Antibody Design Against a Chloroflexota Response Regulatory Domain-Containing Protein

Target sequence: MSQPYAIVIEDDPQLSLIYITALQQAGFDAALDVNGDQYMTLLSAAEPDLVILDLHLPYADSGGVFDAIRAAAPKATIVVVTADFVKAKLFEGQADHVLIKPVSTGRLIRIAKAARGLE

Starting antibody, with heavy chain (HC) and light chain (LC) each numbered sequentially: VH: QVQLQQPGADLVRPGVSVKLSCKASGYTFTRFSLNWVKQRPGQGLEWIGMIIIRKDDVRLSQKFKDKATLTVDKSSSTAYMQLSSPTSEDSAVYYCARLQLAPGKQTYWGQGTLVTVSA VL: DIVLTQSPASLTVSLGQRATISCRASKSPSEGFSPISEWYQQKPGQPPKLLIYRASNLASGIPARFSGSGSRTDFTLTINPVEADDVATYYCQQIDEFGSTFGGGTKLEIK

Computed backbone of the complex, before any changes:
């Protein structure tokens, strides 16, 4: 099995480092889209196994980004991350995981390993 | 290991369409886009187009939209590029390439097929 | 289609000097998406080899004397110091969801 691939859409540099590090510990290659403006190019090049989508995006509608990811990578595990409980409820039943900030590294690693079929 | 295998050469008569092949191995063929690139002797690289294999979605540069046809055979993990109505301007090396934009991944290139269009 | 203007077309440097290659895109990223910029090295008889991905990230196995900077319409490859193994042709590339474009190339030679 080739190395699993993840996309992280997160504008906060501290949070993106936490997510990338957790994904790398779970054995993923991870690509960061800091501004929410490169994910369509990343999706056209390769199908990810996992996507971390922070709902707080300065340049994009997070619902539109979610729909685009689901359409382009229907098999990918989509993890939605937010500090907003109202937004979290809107994505329950749609995303594979909805996590309230702060998100623990251990929980992310477990989710990522499960997406590879290792849990 | 990832490999893209191309025939080394193809001799082509003017006006007779030719179909170039690129056999992929060592990865899940449908998860990555496949690109085609032209290089005339002593000249630079020209992007011809790509196919987003999981979607059967072809994108061609404007210069090649009436020259090149991109297809795949998913069952044999083989990509094809057909050159219509070849002229001497089509004499070149043609590469297939898999571009992956995640950290820690390399782009993978075939060794190229030298197409010679005889007078 | 994006047009990439790469300069200079050829560059002759002494061993140990700095080489700078620039690339300029014909279109502004005013559409809300940023294209991905990359740099390749190609030696005769070989396919291109990735040097820099996503504008500034060093590809696996590439020496730290290669670096990339810039974004959007203007980006640069720097080789410092230049070594004998660096004799090659260098290409910039931009990639978006619709396709890709290569620059015209820069041939690097050693005095």
């Amino acid at each position: 099995m080739s190395q699993p691939y993840a996309i992280v859409i997160e504008d906060d540099p501290q949070l993106s480092l936490i997510y990338i590090t957790a994904l790398q510990q779970a054995g993923f290659d991870a690509a960061l889209d800091v501004n929410g403006d490169q994910y369509m190019t990343l999706l056209s090049a390769a199908e990810p196994d996992l996507v971390i989508l922070d709902l707080h995006l300065p340049y994009a509608d997070s619902g539109g980004v979610f729909d685009a990811i689901r359409a382009a990578a229907p098999k990918a595990t989509i993890v939605v991350v937010t500090a907003d409980f109202v937004k979290a409820k809107l994505f329950e039943g749609q995303a594979d995981h909805v996590l309230i900030k702060p998100v623990s590294t251990g929980r992310l690693i477990r989710i990522a390993k499960a997406a590879r079929g290792l849990e | 290991q990832v490999q893209l295998q191309q025939p080394g050469a193809d001799l082509v008569r003017p006006g007779v369409s030719v179909k170039l092949s690129c056999k992929a191995s060592g990865y899940t063929f449908t998860r990555f886009s496949l690109n085609w690139v032209k290089q005339r002797p002593g000249q630079g690289l020209e992007w011809i187009g790509m196919i987003i294999i999981r979607k059967d979605d072809v994108r061609l540069s404007q210069k090649f939209k009436d020259k090149a046809t991109l297809t795949v055979d998913k069952s044999s993990s083989t990509a094809y590029m057909q050159l219509s109505s070849p002229t001497s301007e089509d004499s070149a090396v043609y590469y297939c390439a898999r571009l992956q934009l995640a950290p820690g991944k390399q782009t993978y290139w075939g060794q190229g097929t030298l197409v010679t269009v005889s007078a | 289609d994006i047009v990439l203007t790469q300069s200079p077309a050829s560059l002759t440097v002494s061993l140990g000097q700095r080489a700078t290659i620039s690339c300029r895109a014909s279109k502004s990223p005013s559409e809300g998406f940023s294209p991905i910029s990359e740099w390749y090295q190609q030696k005769p008889g070989q396919p291109p080899k990735l040097l820099i991905y996503r504008a500034s990230n060093l590809a696996s196995g590439i020496p730290a004397r290669f670096s990339g900077s810039g974004s959007r319409t203007d980006f640069t490859l720097t080789i410092n110091p230049v070594e004998a193994d660096d004799v090659a042709t260098y290409y910039c590339q931009q990639i978006d969801e619709f396709g890709s474009t290569f620059g015209g190339g820069t041939k690097l030679e050693i005095k």

All structures and rankings here come from computed predictions, not measurements.

1. What do HC I52Y and LC D96E do? The variant ranks lower than the starting antibody, which remains the parent sequence. HC Ile52 rests against target Ser44, whereas tyrosine packs and hydrogen-bonds with target Glu47. LC position 96 only grazes the target either way, so the bulkier ring at HC 52 is the likelier cause.

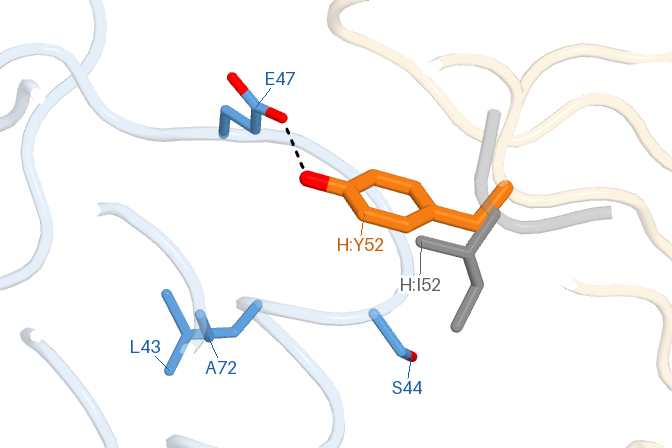
HC I52Y near target Leu43, Ser44, Glu47 and Ala72, with the old side chain gray, the new one orange and target residues blue. The close-ups each come from a single predicted structure, whose polar contacts are dashed; only those that persist from model to model count as bonds in the text.

2. How does the antibody fare with LC D96G and LC E97D? It ranks about level, and neither replacement is kept. LC Asp97 loses glutamate's packing on target Met40, but its backbone still bonds to target Thr41. LC Gly96 gives up only marginal contact, suggesting that this side chain contributes little.

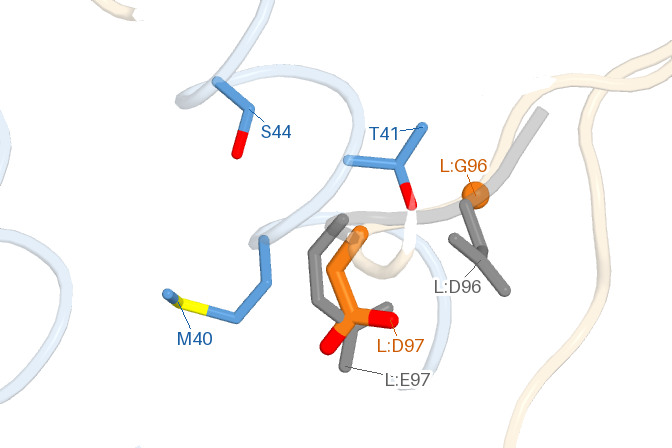
LC D96G and E97D beside target Met40, Thr41 and Ser44.

3. What follows from HC S33P with LC S34N? The pair ranks far lower and is dropped, with no reliable complex predicted. In the parent sequence, HC Ser33 hydrogen-bonds to the backbone of target Ser44 and Ala45, while LC Ser34 bonds to target Asp37. Proline has neither a hydroxyl nor a backbone NH, a plausible handicap, though either replacement could be responsible.

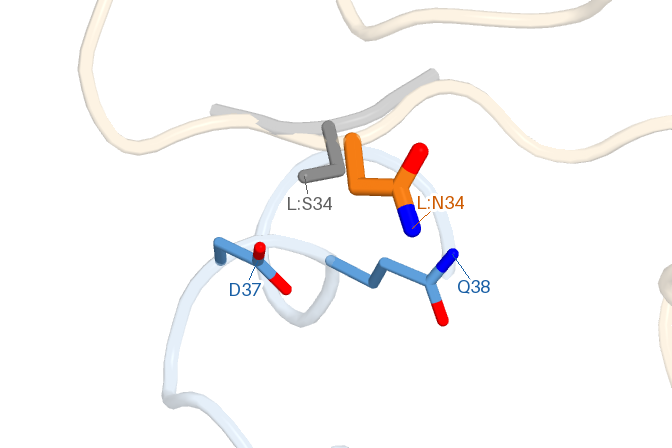
LC S34N near target Asp37 and Gln38.

4. Where do LC F33I and LC E97P leave the design? It outperforms the parent sequence in silico, and both carry forward. LC Ile33 abandons most of phenylalanine's packing on target Asp37, Tyr39 and Met40. LC Pro97 trades a backbone hydrogen bond for packing on target Thr41 and retains Met40. Removing a negative charge may suit this uncharged helical patch, but the two effects cannot be separated.

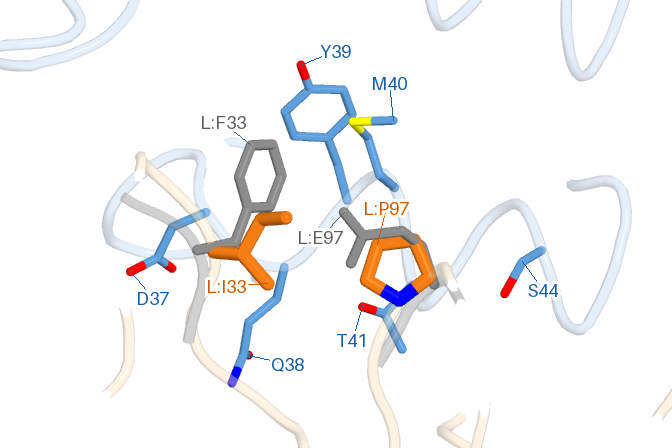
LC F33I and E97P with target Asp37 through Thr41, and Ser44.

5. What happens with LC P35F and LC I95W? The ranking holds steady, so the parent sequence stays. LC Phe35 gains a backbone hydrogen bond to target Gln38, but LC Trp95 only brushes target Thr41, against which isoleucine packs. The gain and loss may cancel.

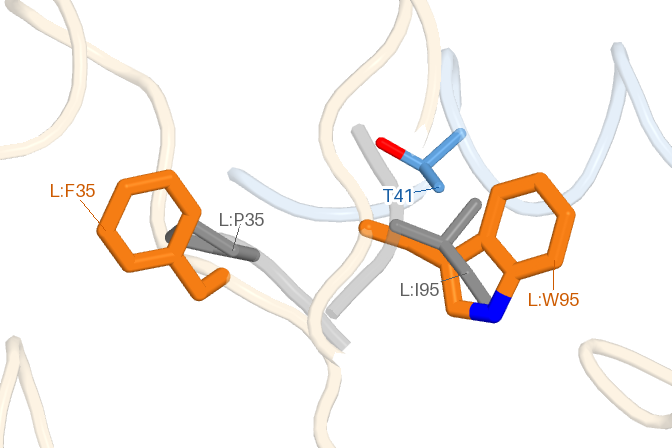
LC P35F and I95W with target Thr41.

6. How do HC R54Y and HC A102S compare? This step ranks higher and becomes the parent sequence. HC Arg54 forms a salt bridge with target Glu47 but lies near the like charge of target Lys75. Tyrosine removes that repulsion, packs on target Ala46 and Glu47, and bonds to the Leu43 backbone. HC Ser102 touches target Tyr5 as alanine does, so tyrosine seems the likelier contributor.

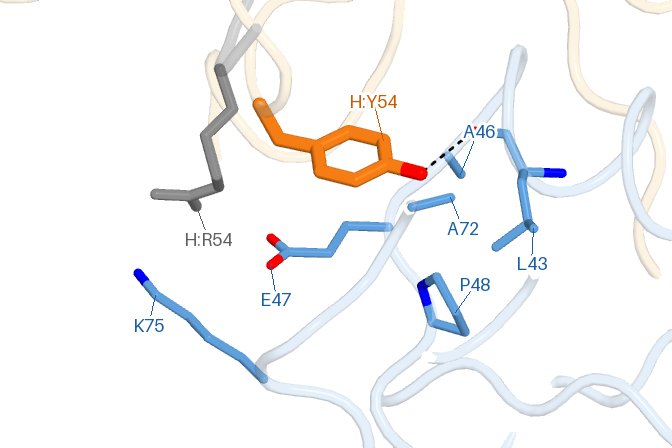
HC R54Y among target Leu43, Ala46, Glu47, Pro48, Ala72 and Lys75.

7. What is the effect of HC T28L and HC Q100K? The rank barely moves, and both are set aside. HC Leu28 loses threonine's hydrogen bonds to target Ser2, while HC position 100 makes no lasting contact before or after. New backbone bonds from HC Gly104 and Lys105 to target Asp29 may compensate.

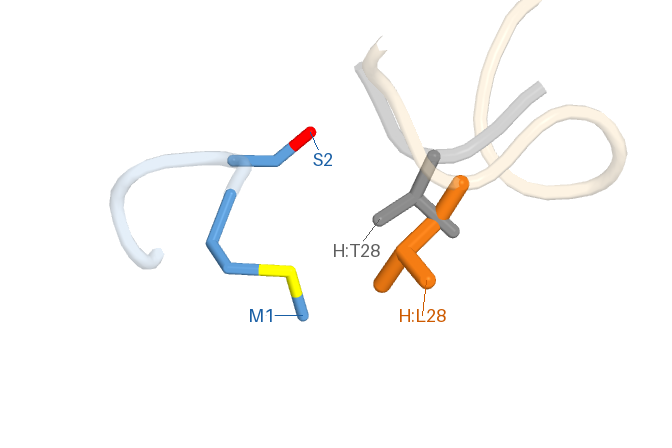
HC T28L beside target Met1 and Ser2.

8. What comes of HC Y54R with LC F98T? The variant underperforms in silico and is discarded. HC Arg54 regains its salt bridge to target Glu47 but lacks tyrosine's Leu43 bond and Ala46 packing. LC position 98 has no persistent target contact in either form, which strengthens the case for HC Tyr54 in step 6.

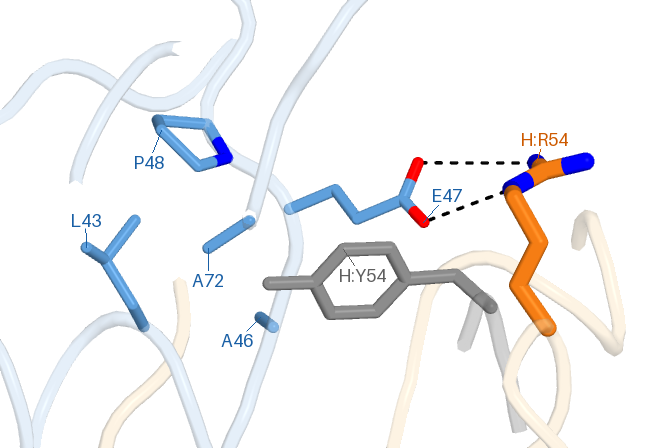
HC Y54R near target Leu43, Ala46, Glu47, Pro48 and Ala72.

9. How does the design respond to HC L101G and HC G104L? It ranks much the same, leaving the parent sequence in place. Glycine at HC 101 forfeits leucine's packing on target Leu42 and Ala45, while HC Leu104 now lies against target Asp29. This third heavy-chain loop appears to tolerate shifting its contacts.

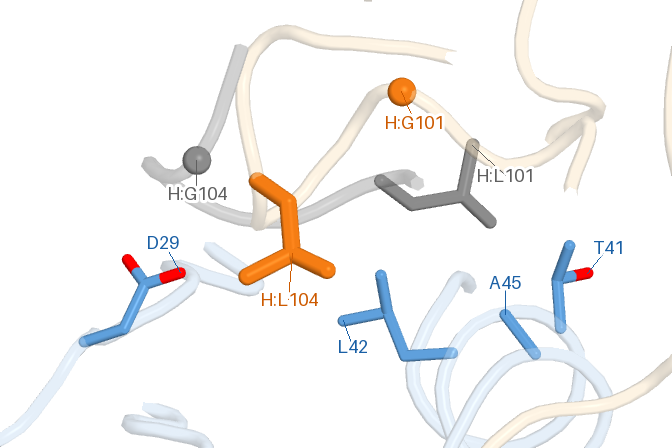
HC L101G and G104L with target Asp29, Thr41, Leu42 and Ala45.

10. What about HC Y54P and LC S34E? Together they rank lower, and neither is retained. HC Pro54 still touches target Glu47 but loses Leu43 and Ala46. LC Glu34 keeps the backbone bond to target Asp37, yet places one negative charge beside another. Both changes plausibly hurt.

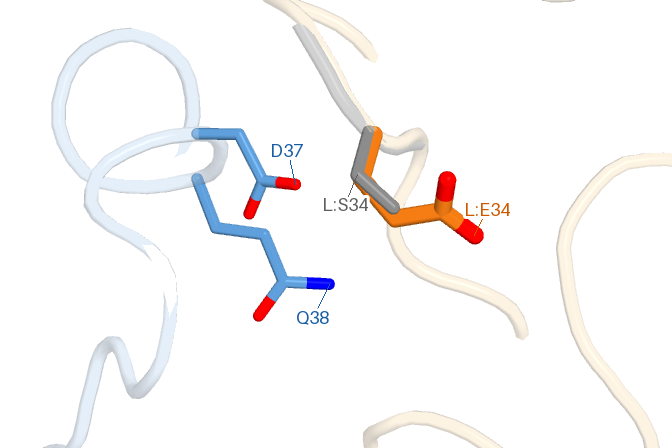
LC S34E next to target Asp37 and Gln38.

11. What do HC F32W and HC G104A bring? The result is roughly a tie, so the parent sequence stands. HC Trp32 packs on target Ala46 just as phenylalanine does, and HC Ala104 scarcely reaches target Asp29. The larger ring finds no additional partner.

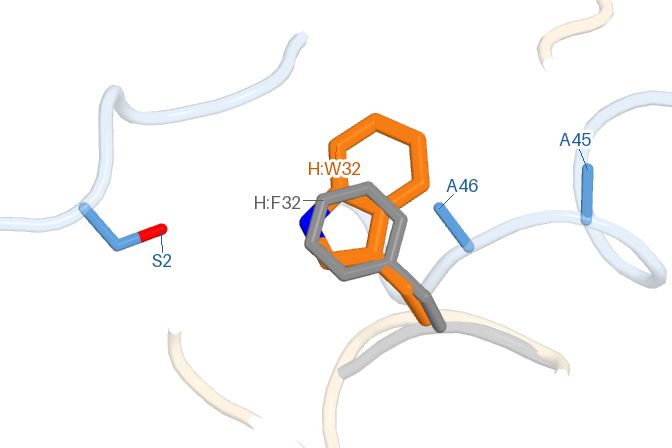
HC F32W near target Ser2, Ala45 and Ala46.

12. Where does HC L101V with HC P103M land? It ranks alongside the parent sequence and is not adopted. The shorter HC Val101 loses target Leu42 and Ala45. HC Met103 replaces proline's packing on target Asp29 with packing on Ile20 and Ala30, plus backbone bonds to Asp29 and Ala30. As in step 9, new contacts may offset lost ones.

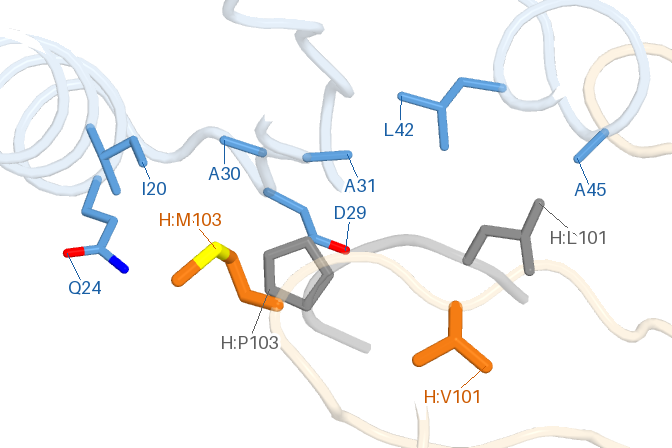
HC L101V and P103M with target Ile20, Gln24, Asp29, Ala30, Ala31, Leu42 and Ala45.

13. What results from HC S33K and HC G104F? The variant underperforms severely in silico, yields no dependable bound structure and is dropped. HC position 104 has already accepted leucine and alanine, so suspicion falls on HC Lys33. Its long, charged side chain probably cannot fit where serine nestles against target Ser44 and Ala45.

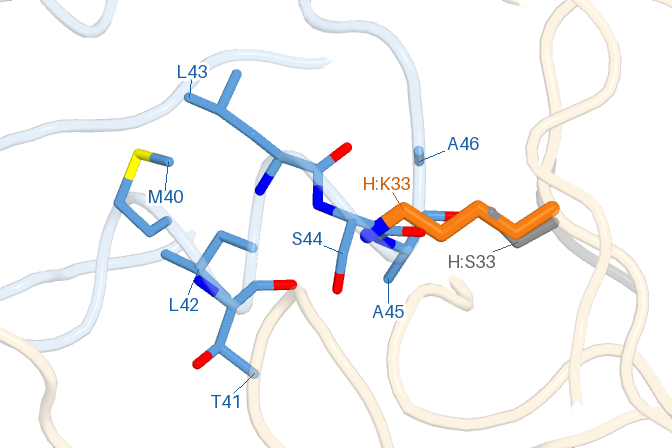
HC S33K laid onto the parent sequence's pose, beside target Met40 through Ala46.

14. How do HC R31N and HC Y54F perform? They rank far lower and are not kept. HC Asn31 retains a backbone bond to target Glu47 but loses arginine's salt bridges to Glu47 and Asp49. HC Phe54 still packs, but has no hydroxyl to bond to the target Leu43 backbone. The antibody shifts position, perhaps because two polar anchors vanish together.

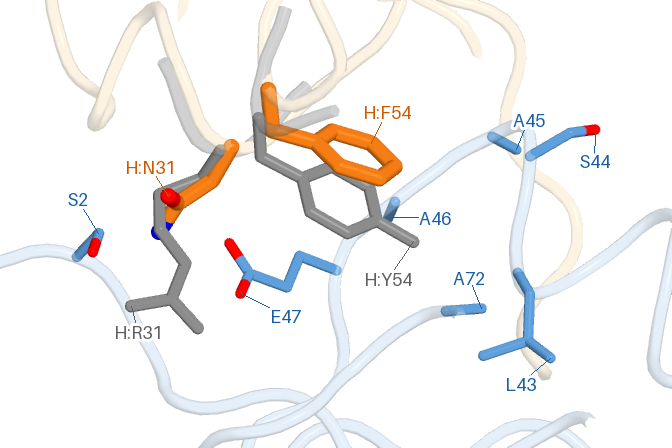
HC R31N and Y54F with target Ser2, Leu43 through Glu47, and Ala72.

15. What changes with HC R31K and HC K105Q? The design ranks higher, and both replacements are kept. HC Lys31 preserves the salt bridges to target Glu47 and Asp49. HC Gln105 packs and hydrogen-bonds with target Tyr5, where lysine has no stable contact. That addition may explain the gain, although neither replacement is tested alone.

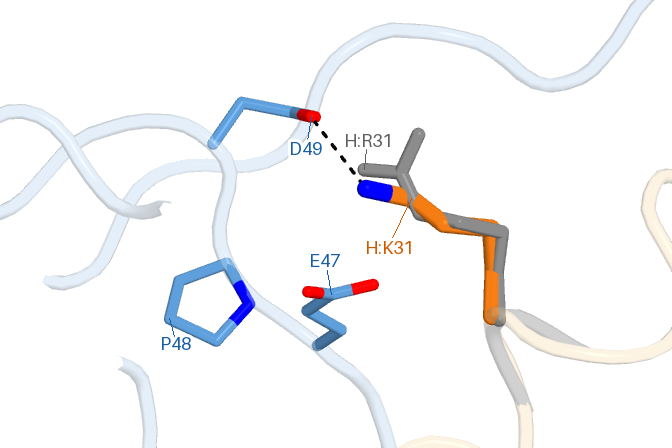
HC R31K facing target Glu47, Pro48 and Asp49.

The best design overall ranks far higher than the start and has a confidently predicted interface. It carries LC F33I and E97P, with HC R31K, R54Y, A102S and K105Q.

Final sequence: VH: QVQLQQPGADLVRPGVSVKLSCKASGYTFTKFSLNWVKQRPGQGLEWIGMIIIYKDDVRLSQKFKDKATLTVDKSSSTAYMQLSSPTSEDSAVYYCARLQLSPGQQTYWGQGTLVTVSA VL: DIVLTQSPASLTVSLGQRATISCRASKSPSEGISPISEWYQQKPGQPPKLLIYRASNLASGIPARFSGSGSRTDFTLTINPVEADDVATYYCQQIDPFGSTFGGGTKLEIK

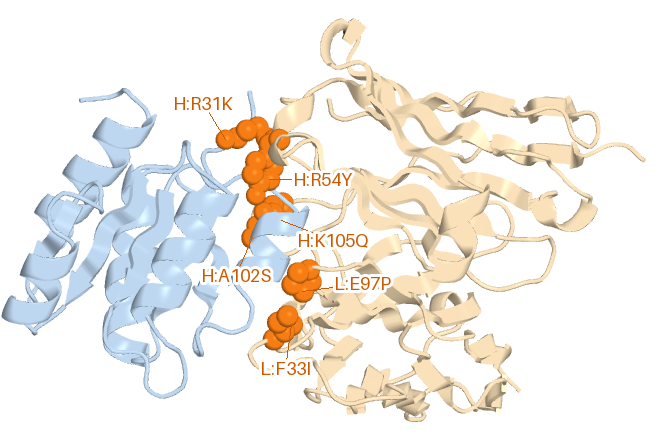
The final complex, with the target pale blue, the antibody pale orange and side chains that differ from the start as orange spheres.

The predictions favor a close fit along target Met40 through Asp49. They suggest a positive side chain at HC 31 for target Glu47 and Asp49, an aromatic ring at HC 32 for Ala46, and a small serine at HC 33 for the Ser44 and Ala45 backbone. At HC 54 they prefer tyrosine, which combines packing with a hydrogen bond to target Leu43.

On the light chain, the favored design keeps LC Ser34 by target Asp37 and sets compact nonpolar residues, LC Ile95 and Pro97, against the Met40 and Thr41 patch. HC positions 101 to 104 seem more permissive, and ends up with polar contacts to target Asp29, while neighboring HC Gln105 engages target Tyr5.

Because replacements come in pairs, the cautions remain inferences: avoid proline or bulk at HC 33, a large ring at HC 52, an acid facing target Asp37, and losing the HC 31 charge together with the HC 54 hydroxyl.